Reshaping a minibinder against phosphohistidine phosphatase SixA

The surface this binder covers on SixA, a phosphohistidine phosphatase from unclassified Candidatus Melainabacteria, is a largely nonpolar helical patch bordered by loops and strands that carry polar and charged groups.

Target sequence, possibly one domain of the protein: MQEIFILRHGHAEDNEGSTVKNDFDRKLTEEGKEKIRKISLFLNKLEEEIELVISSPYIRAKETAEILISNLTPKPNLKIEEFLSSGASCKEIVKGLMPYLSLKKVLLVGHAPDLSTFLGKLIGAEHVKLKKGALAKIELNNSIELSGELAWLITPKVVKEFKLKEKAVIKGI

Starting binder, 65 residues: MTAREMLEKINKSKSFKEQVELYREIFKIYKGKGMSSVDAVDLSAKMVKAVKNKDYEEAEKLIKQ

Folding the sequences together gives this model.
Amino acid sequence: MQEIFILRHGHAEDNEGSTVKNDFDRKLTEEGKEKIRKISLFLNKLEEEIELVISSPYIRAKETAEILISNLTPKPNLKIEEFLSSGASCKEIVKGLMPYLSLKKVLLVGHAPDLSTFLGKLIGAEHVKLKKGALAKIELNNSIELSGELAWLITPKVVKEFKLKEKAVIKGI
Amino acid sequence: MTAREMLEKINKSKSFKEQVELYREIFKIYKGKGMSSVDAVDLSAKMVKAVKNKDYEEAEKLIKQ
Repeated sequence: MQEIFILRHGHAEDNEGSTVKNDFDRKLTEEGKEKIRKISLFLNKLEEEIELVISSPYIRAKETAEILISNLTPKPNLKIEEFLSSGASCKEIVKGLMPYLSLKKVLLVGHAPDLSTFLGKLIGAEHVKLKKGALAKIELNNSIELSGELAWLITPKVVKEFKLKEKAVIKGI
Repeated sequence: MTAREMLEKINKSKSFKEQVELYREIFKIYKGKGMSSVDAVDLSAKMVKAVKNKDYEEAEKLIKQ
């Protein structure tokens, strides 16, 4: 059984309040970081042993991936891949993912609508809403056909309503 | 599998299914050499890219890993 996790990057700064001028360089807000931290602690509590996190090179995606990895035990490896860049077609994502389909558990960090379209293709859904910081788990039926079933989709709002301990639980408190 | 057999298989694999199966075969070879799963995937991706770009010097180096 192979599993793909899909994470849309967290809430990022608007151009107006930012010291950066390019969309590529937009960083997560502090609220965005906190929501990603909560999603990461949720995922860690599920004891998923993710082998690799693959991230878009866009700064908000990289920061999301770094926060995620820092809160997972064991800590997965990270790769940066252009096929997850903002504006990537579903075809580009599928092609770029081919070598990674040999792994059992992979997590993708990227953008909407790119990832929501890709998720829809995987599960045969026409419309899937991926909010910023939303996390989905897909169980592949056949990795060669790249199709599967949505096991769950969780949002930061749902996770917020649970009283999850933050990093302290990982440190043994 | 010999280096020549691997290069021939890479050049002949055209469909999505054939390419996924090829990546898995190369992955198993590197795993059999004791590599981690992530390293095996990385090397398999580099191998296929090198052959498709006709960078046979790089492909030869990767085969000897």

The binder's second helix lies against target Val94, Met98, Pro99 and Leu101 and the loop around Ile144. Its third helix reaches target Tyr100, Leu103, Asn77 and Lys79. All structures and binding effects here are computed, not measured. Each step makes substitutions in the current lead, which is replaced only when a variant is predicted to bind better.

Step 1 is F16Y/Y23R/A45Q. Binder Phe16 packs against target Val94, Met98, Ile144 and Leu146, Tyr23 against Met98 and Pro99, and Ala45 against Pro99. The predicted verdict is strongly destabilizing for binding. Tyr16 hydrogen bonds to the target's Val94 backbone but leaves Ile144 and Leu146, while Arg23 and Gln45 keep their predecessors' partners. Polar groups probably suit this greasy surface poorly.

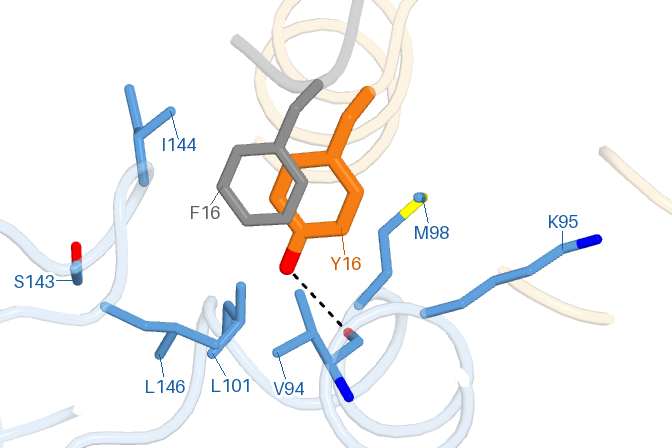
F16Y near target Val94, Met98, Ile144 and Leu146, with the old side chain gray, the new one orange and target residues blue. In every panel, a dashed line is a polar contact in that particular model; some don't hold up in repeat predictions, and the text doesn't count them.

Step 2, F16M/K17M/V20M, changes Phe16 along with Lys17, which rests on target Ile144, and Val20, which rests on Leu101. The thing to know is that it weakens the modelled interaction. Met20 reaches more of the target and Met17 keeps Ile144, but Met16 trades Ile144 and Leu146 for Glu145. A flexible chain may fill that site less well than a ring.

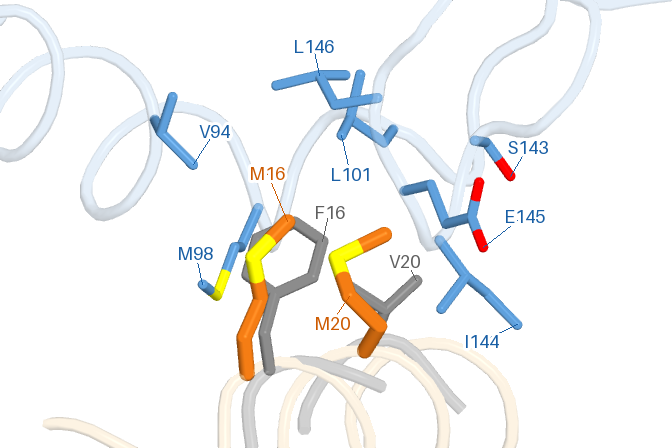
F16M and V20M beside target Val94, Met98, Leu101 and Ile144.

Step 3 is R24K/A45K. Binder Arg24 hydrogen bonds to target Gln2 and Ser143, and Ala45 touches only Pro99. The pair is predicted to make the binder bind better, and this variant becomes the current lead. Lys24 keeps both hydrogen bonds and adds one to the target's Leu101 backbone. Lys45 lies along target Pro99 and Tyr100, hydrogen bonds to the latter and forms a salt bridge with Glu81. Reaching that acid is a plausible gain, though neither substitution is tried alone.

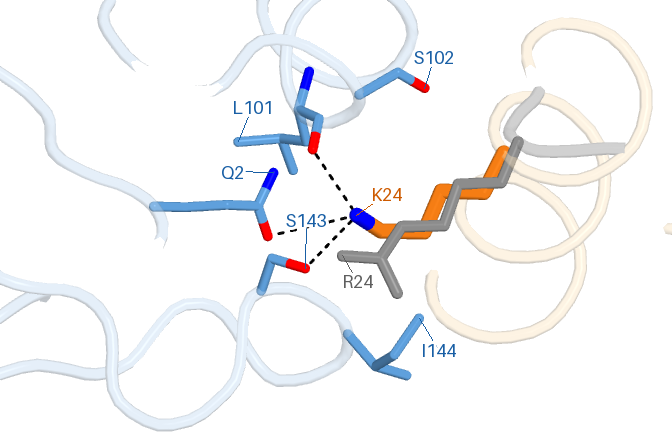
R24K with target Gln2, Leu101 and Ser143.

Step 4 is F27A/V41A/I63F. Binder Phe27 sits on target Ser102 and Leu103, Val41 on Pro99, Tyr100 and Leu103, and Ile63 makes no lasting contact. The computed verdict is stabilizing for binding, and all three carry forward into the current lead. Ala27 only grazes Ser102, Ala41 keeps Tyr100 and Leu103, and Phe63 stays off the target. Binder Val38 now also packs against target Glu51 and Leu103, and Asp42 against Lys79. Removing bulk may let the third helix settle closer.

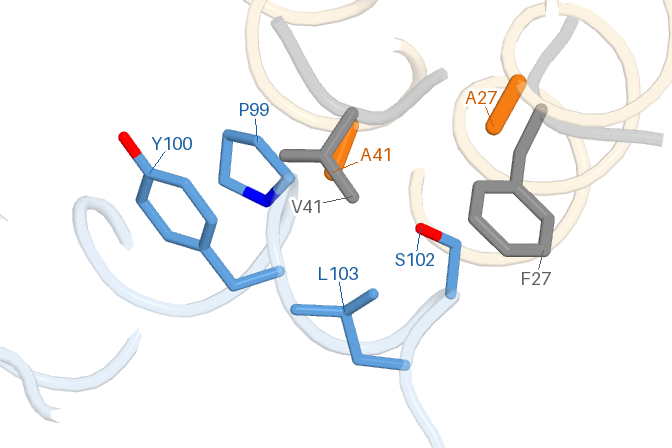
F27A and V41A facing target Pro99, Tyr100, Ser102 and Leu103.

Step 5 is F16N/S37F/V38Q. In the current lead, Phe16 spans target Val94, Met98, Leu101 and Ile144 through Leu146. Binder Ser37 brushes Glu51 and Leu103, while Val38 packs against those residues, Leu52 and Asn77. The modelled interaction weakens greatly. Asn16 retains only Met98, Phe37 meets Leu103, and Gln38 hydrogen bonds to Asn77 and the Glu51 backbone but leaves Leu52. The new hydrogen bonds apparently cannot repay the lost nonpolar packing.

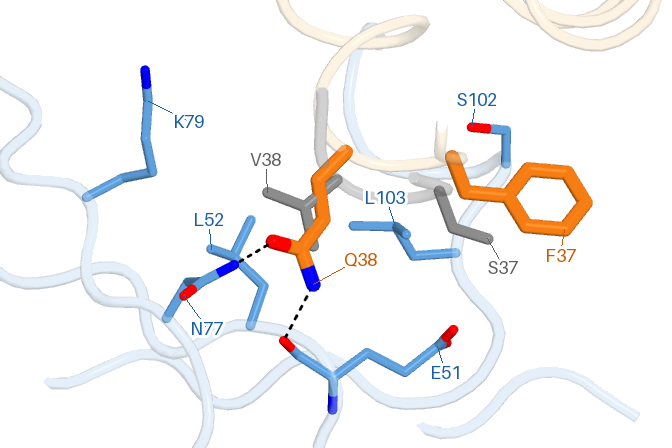
S37F and V38Q near target Glu51, Leu52, Asn77 and Leu103.

Step 6 is K17R/Y23R/A41F. Binder Lys17 skims target Ile144, Tyr23 covers Met98 and Pro99, and Ala41 sits against Tyr100 and Leu103. The variant is expected to bind far worse. It has no reliable placement on the target, so new contacts cannot be read. A charge at position 23 and crowding at 41 are both plausible causes.

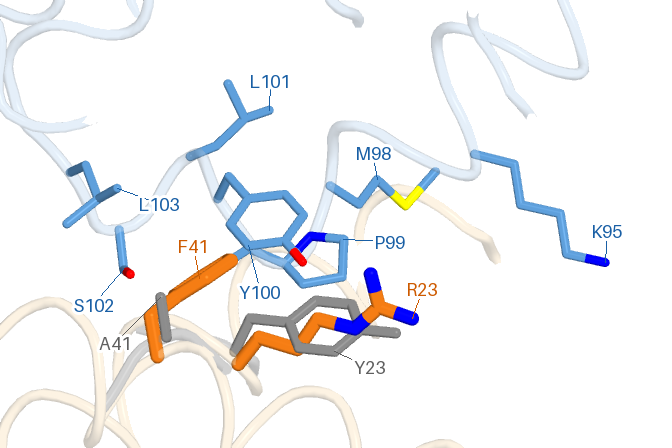
Y23R and A41F overlaid on the current lead's pose, near target Met98, Pro99, Tyr100 and Leu103.

Step 7, A27N/S37Y, enlarges two binder residues with only glancing contacts, Ala27 with target Ser102 and Ser37 with Glu51 and Leu103. It is predicted to be strongly destabilizing for binding. Asn27 hydrogen bonds to Ser102 and the Pro99 backbone, and Tyr37 packs against Ser102 and Leu103. However, binder Phe16 loses Leu101 and Glu145, and Lys24 loses its bond to Gln2. Added bulk here may shift the binder away from more valuable contacts.

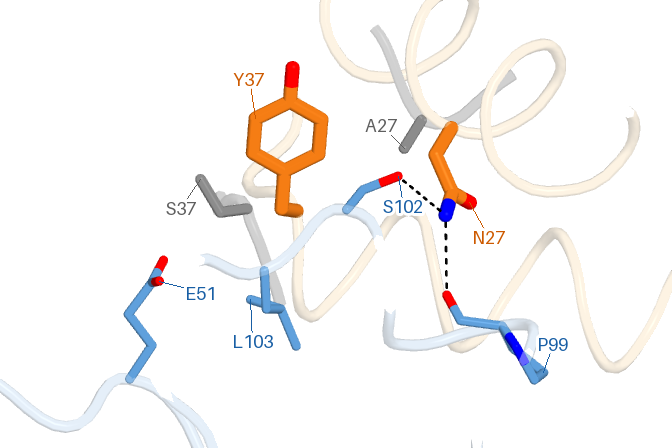
A27N and S37Y around target Glu51, Pro99, Ser102 and Leu103.

Step 8 is K12R/K17R/K61R. Of these binder lysines, only Lys17 reaches the target, lightly at Ile144. The predicted interaction is left essentially alone, so the current lead stays. Arg17 merely brushes target Asn142 through Ile144, and the other arginines make no steady contact. This suggests K17R was not the main problem in step 6.

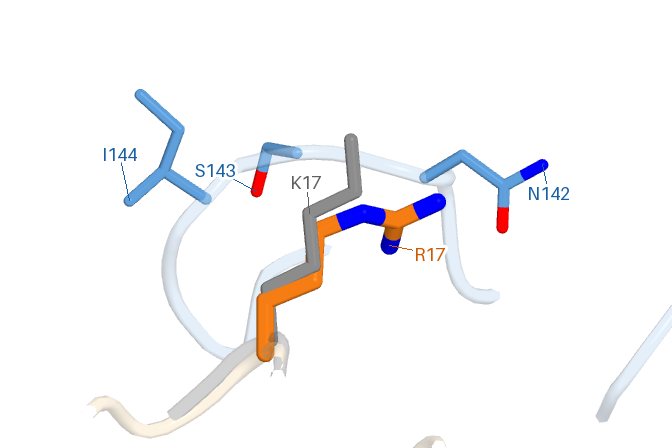
K17R beside target Asn142, Ser143 and Ile144.

Step 9, I26L/K64A, changes two binder residues that have no stable contact with the target. The variant is modelled to bind about as well as before. Neither replacement reaches the target, which probably explains the result.

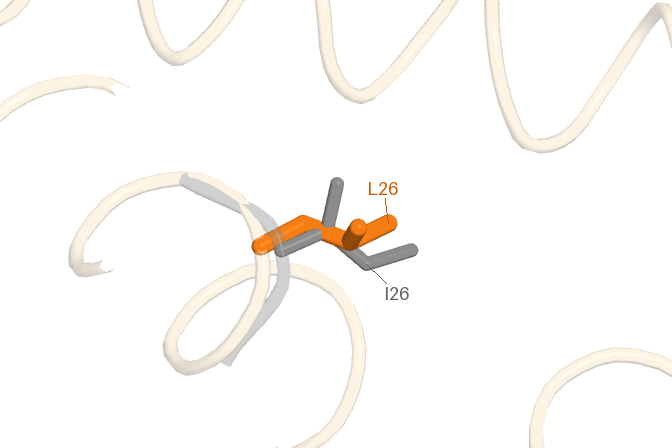
I26L, with no target residue near enough to draw.

Step 10 is F16R/V38I/A41L. Binder Phe16 occupies the site around target Met98, Val38 lies by Leu52 and Asn77, and Ala41 meets Tyr100 and Leu103. The predicted verdict is heavily destabilizing, and no dependable binding pose emerges. A charge in the nonpolar site could be responsible, as could extra bulk on the third helix.

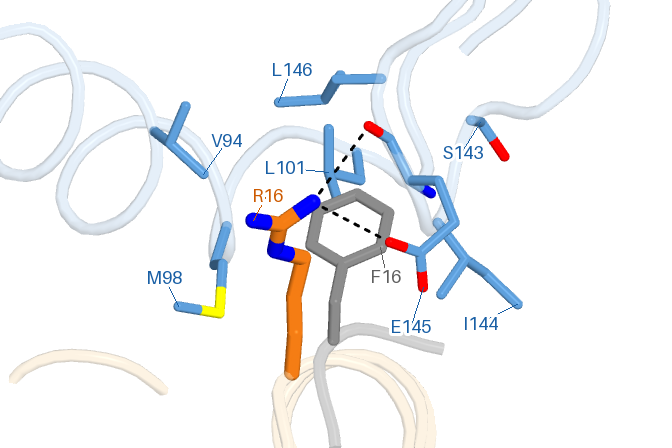
F16R among target Val94, Met98, Leu101, Ile144 and Leu146.

Step 11 is E21S/L22V, at second-helix positions with no sustained target contact. It leaves the computed interaction much as it is. Both new residues stay off the interface, and although binder Val20 picks up target Met98, that brings no evident benefit.

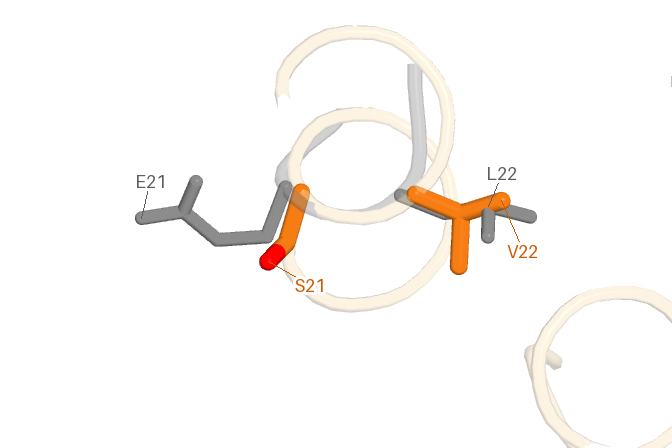
E21S and L22V, with no target residue within drawing range.

Step 12 is Y23R/A41V/K45Q. Binder Tyr23 rests on target Met98 and Pro99, Ala41 on Tyr100 and Leu103, and Lys45 pairs with Glu81. The variant is predicted to bind far worse, and its position on the target is uncertain. Valine at 41 was compatible with the starting pose, so suspicion falls more on the recurring Y23R and on removing the charge that pairs with Glu81.

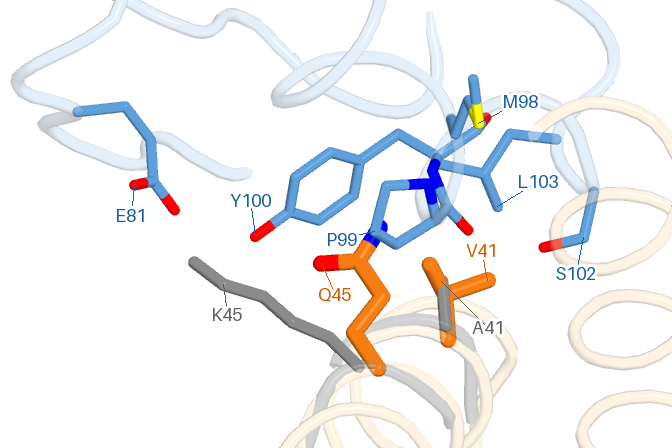
A41V and K45Q superimposed on the current lead's pose, near target Glu81, Pro99, Tyr100 and Leu103.

Step 13, K54G/K61R, alters a binder loop and the fourth helix, at positions without steady target contact. The computed verdict is roughly neutral for binding. The new residues also make none, consistent with lying outside the binding face.

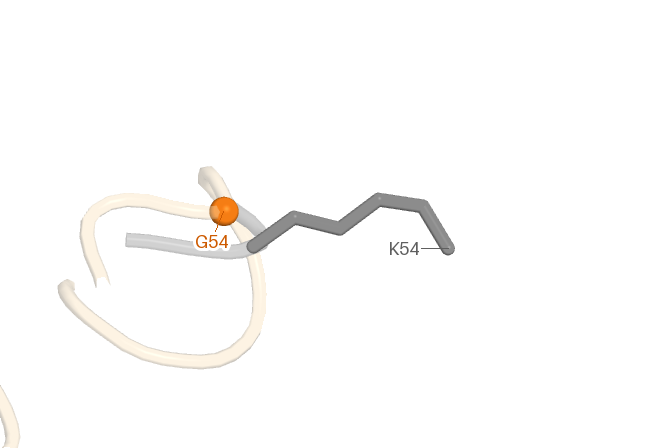
K54G, with no target residue close enough to show.

Step 14 is F16M/Q19M/Y23W. All three original binder residues pack against target Met98, with Phe16 also spanning the surrounding site and Tyr23 touching Pro99. The modelled interaction is greatly weakened. Met16 holds only Met98, Met19 loses steady contact, and Trp23 keeps the tyrosine's partners. Binder Lys24 also lets go of Gln2. As in step 2, methionine seems a poor substitute for the ring at 16.

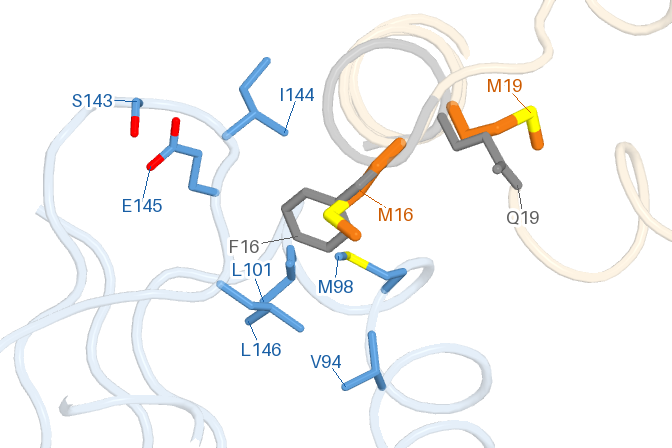
F16M and Q19M near target Val94, Met98, Leu101 and Leu146.

Step 15 is S37K/D42S/K45R. Binder Ser37 grazes target Glu51 and Leu103, while Asp42 and Lys45 form salt bridges with Lys79 and Glu81, respectively. The change is expected to make binding far worse. Lys37 gains a salt bridge to Glu51 and Arg45 keeps the one to Glu81, but Ser42 hardly reaches Lys79. Binder Lys24, Val38 and Ala41 each lose contact too. Giving up the Lys79 pairing and enlarging position 37 may together unseat the binder.

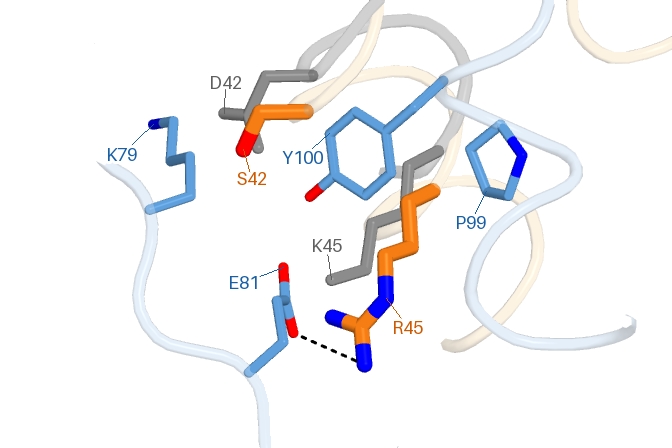
D42S and K45R with target Lys79, Glu81, Pro99 and Tyr100.

Step 16 is F16W/K24E/V38N. Binder Phe16 fills its nonpolar site, Lys24 bonds to target Gln2 and leans on Ser102, and Val38 packs between Glu51, Leu52, Asn77 and Leu103. The predicted verdict is strongly destabilizing, with no trustworthy pose. Tryptophan may be too large, glutamate cannot donate lysine's hydrogen bond, and asparagine is polar, but these effects cannot be separated.

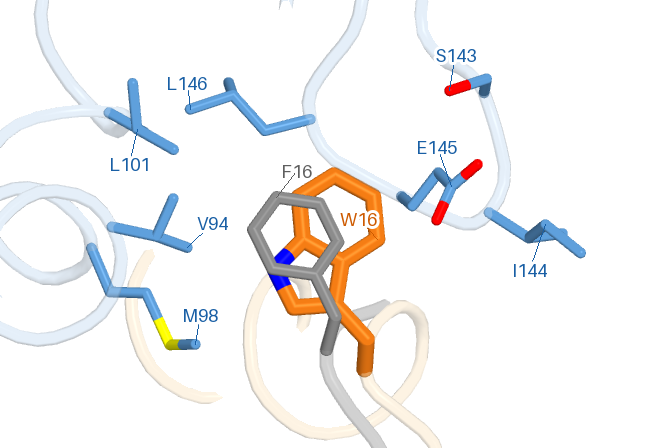
F16W placed on the current lead's pose, among target Val94, Met98, Leu101 and Ile144.

The best design overall is the one from step 4, carrying R24K/F27A/V41A/A45K/I63F. It is predicted to bind far better than the start, with a confidently modelled interface.

Final binder: MTAREMLEKINKSKSFKEQVELYKEIAKIYKGKGMSSVDAADLSKKMVKAVKNKDYEEAEKLFKQ

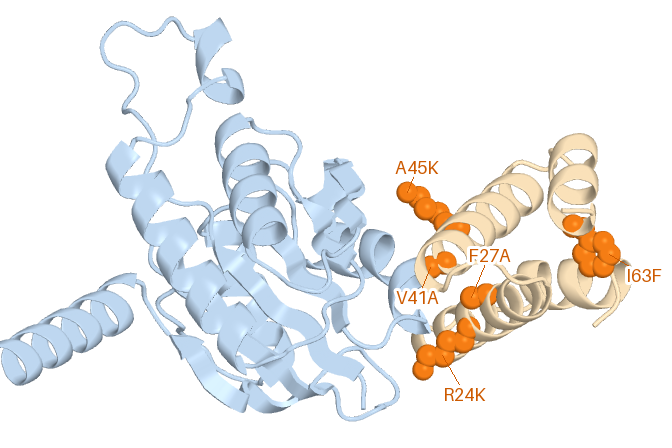
The whole final complex, with the target pale blue, the binder pale orange and side chains that differ from the start as orange spheres.

The predictions favor a nonpolar core on the binder's second helix: Phe16 between target Val94, Met98, Leu101 and the Ile144 loop, Tyr23 over Met98 and Pro99, and Gln19 and Val20 alongside. On the third helix, they favor Val38 against target Leu52, Asn77 and Leu103. Around this core, they favor a hydrogen bond donor at 24 for target Gln2, an acid at 42 for Lys79 and a lysine at 45 for Glu81. Small side chains are favored at binder positions 27, 37 and 41, facing target Tyr100, Ser102 and Leu103.

The predictions argue against replacing Phe16, putting arginine at 23, making 38 polar, adding bulk near target Leu103 or giving up existing packing for new hydrogen bonds. Because substitutions come in groups, these preferences are inferences from recurring patterns, and none is established for a single residue.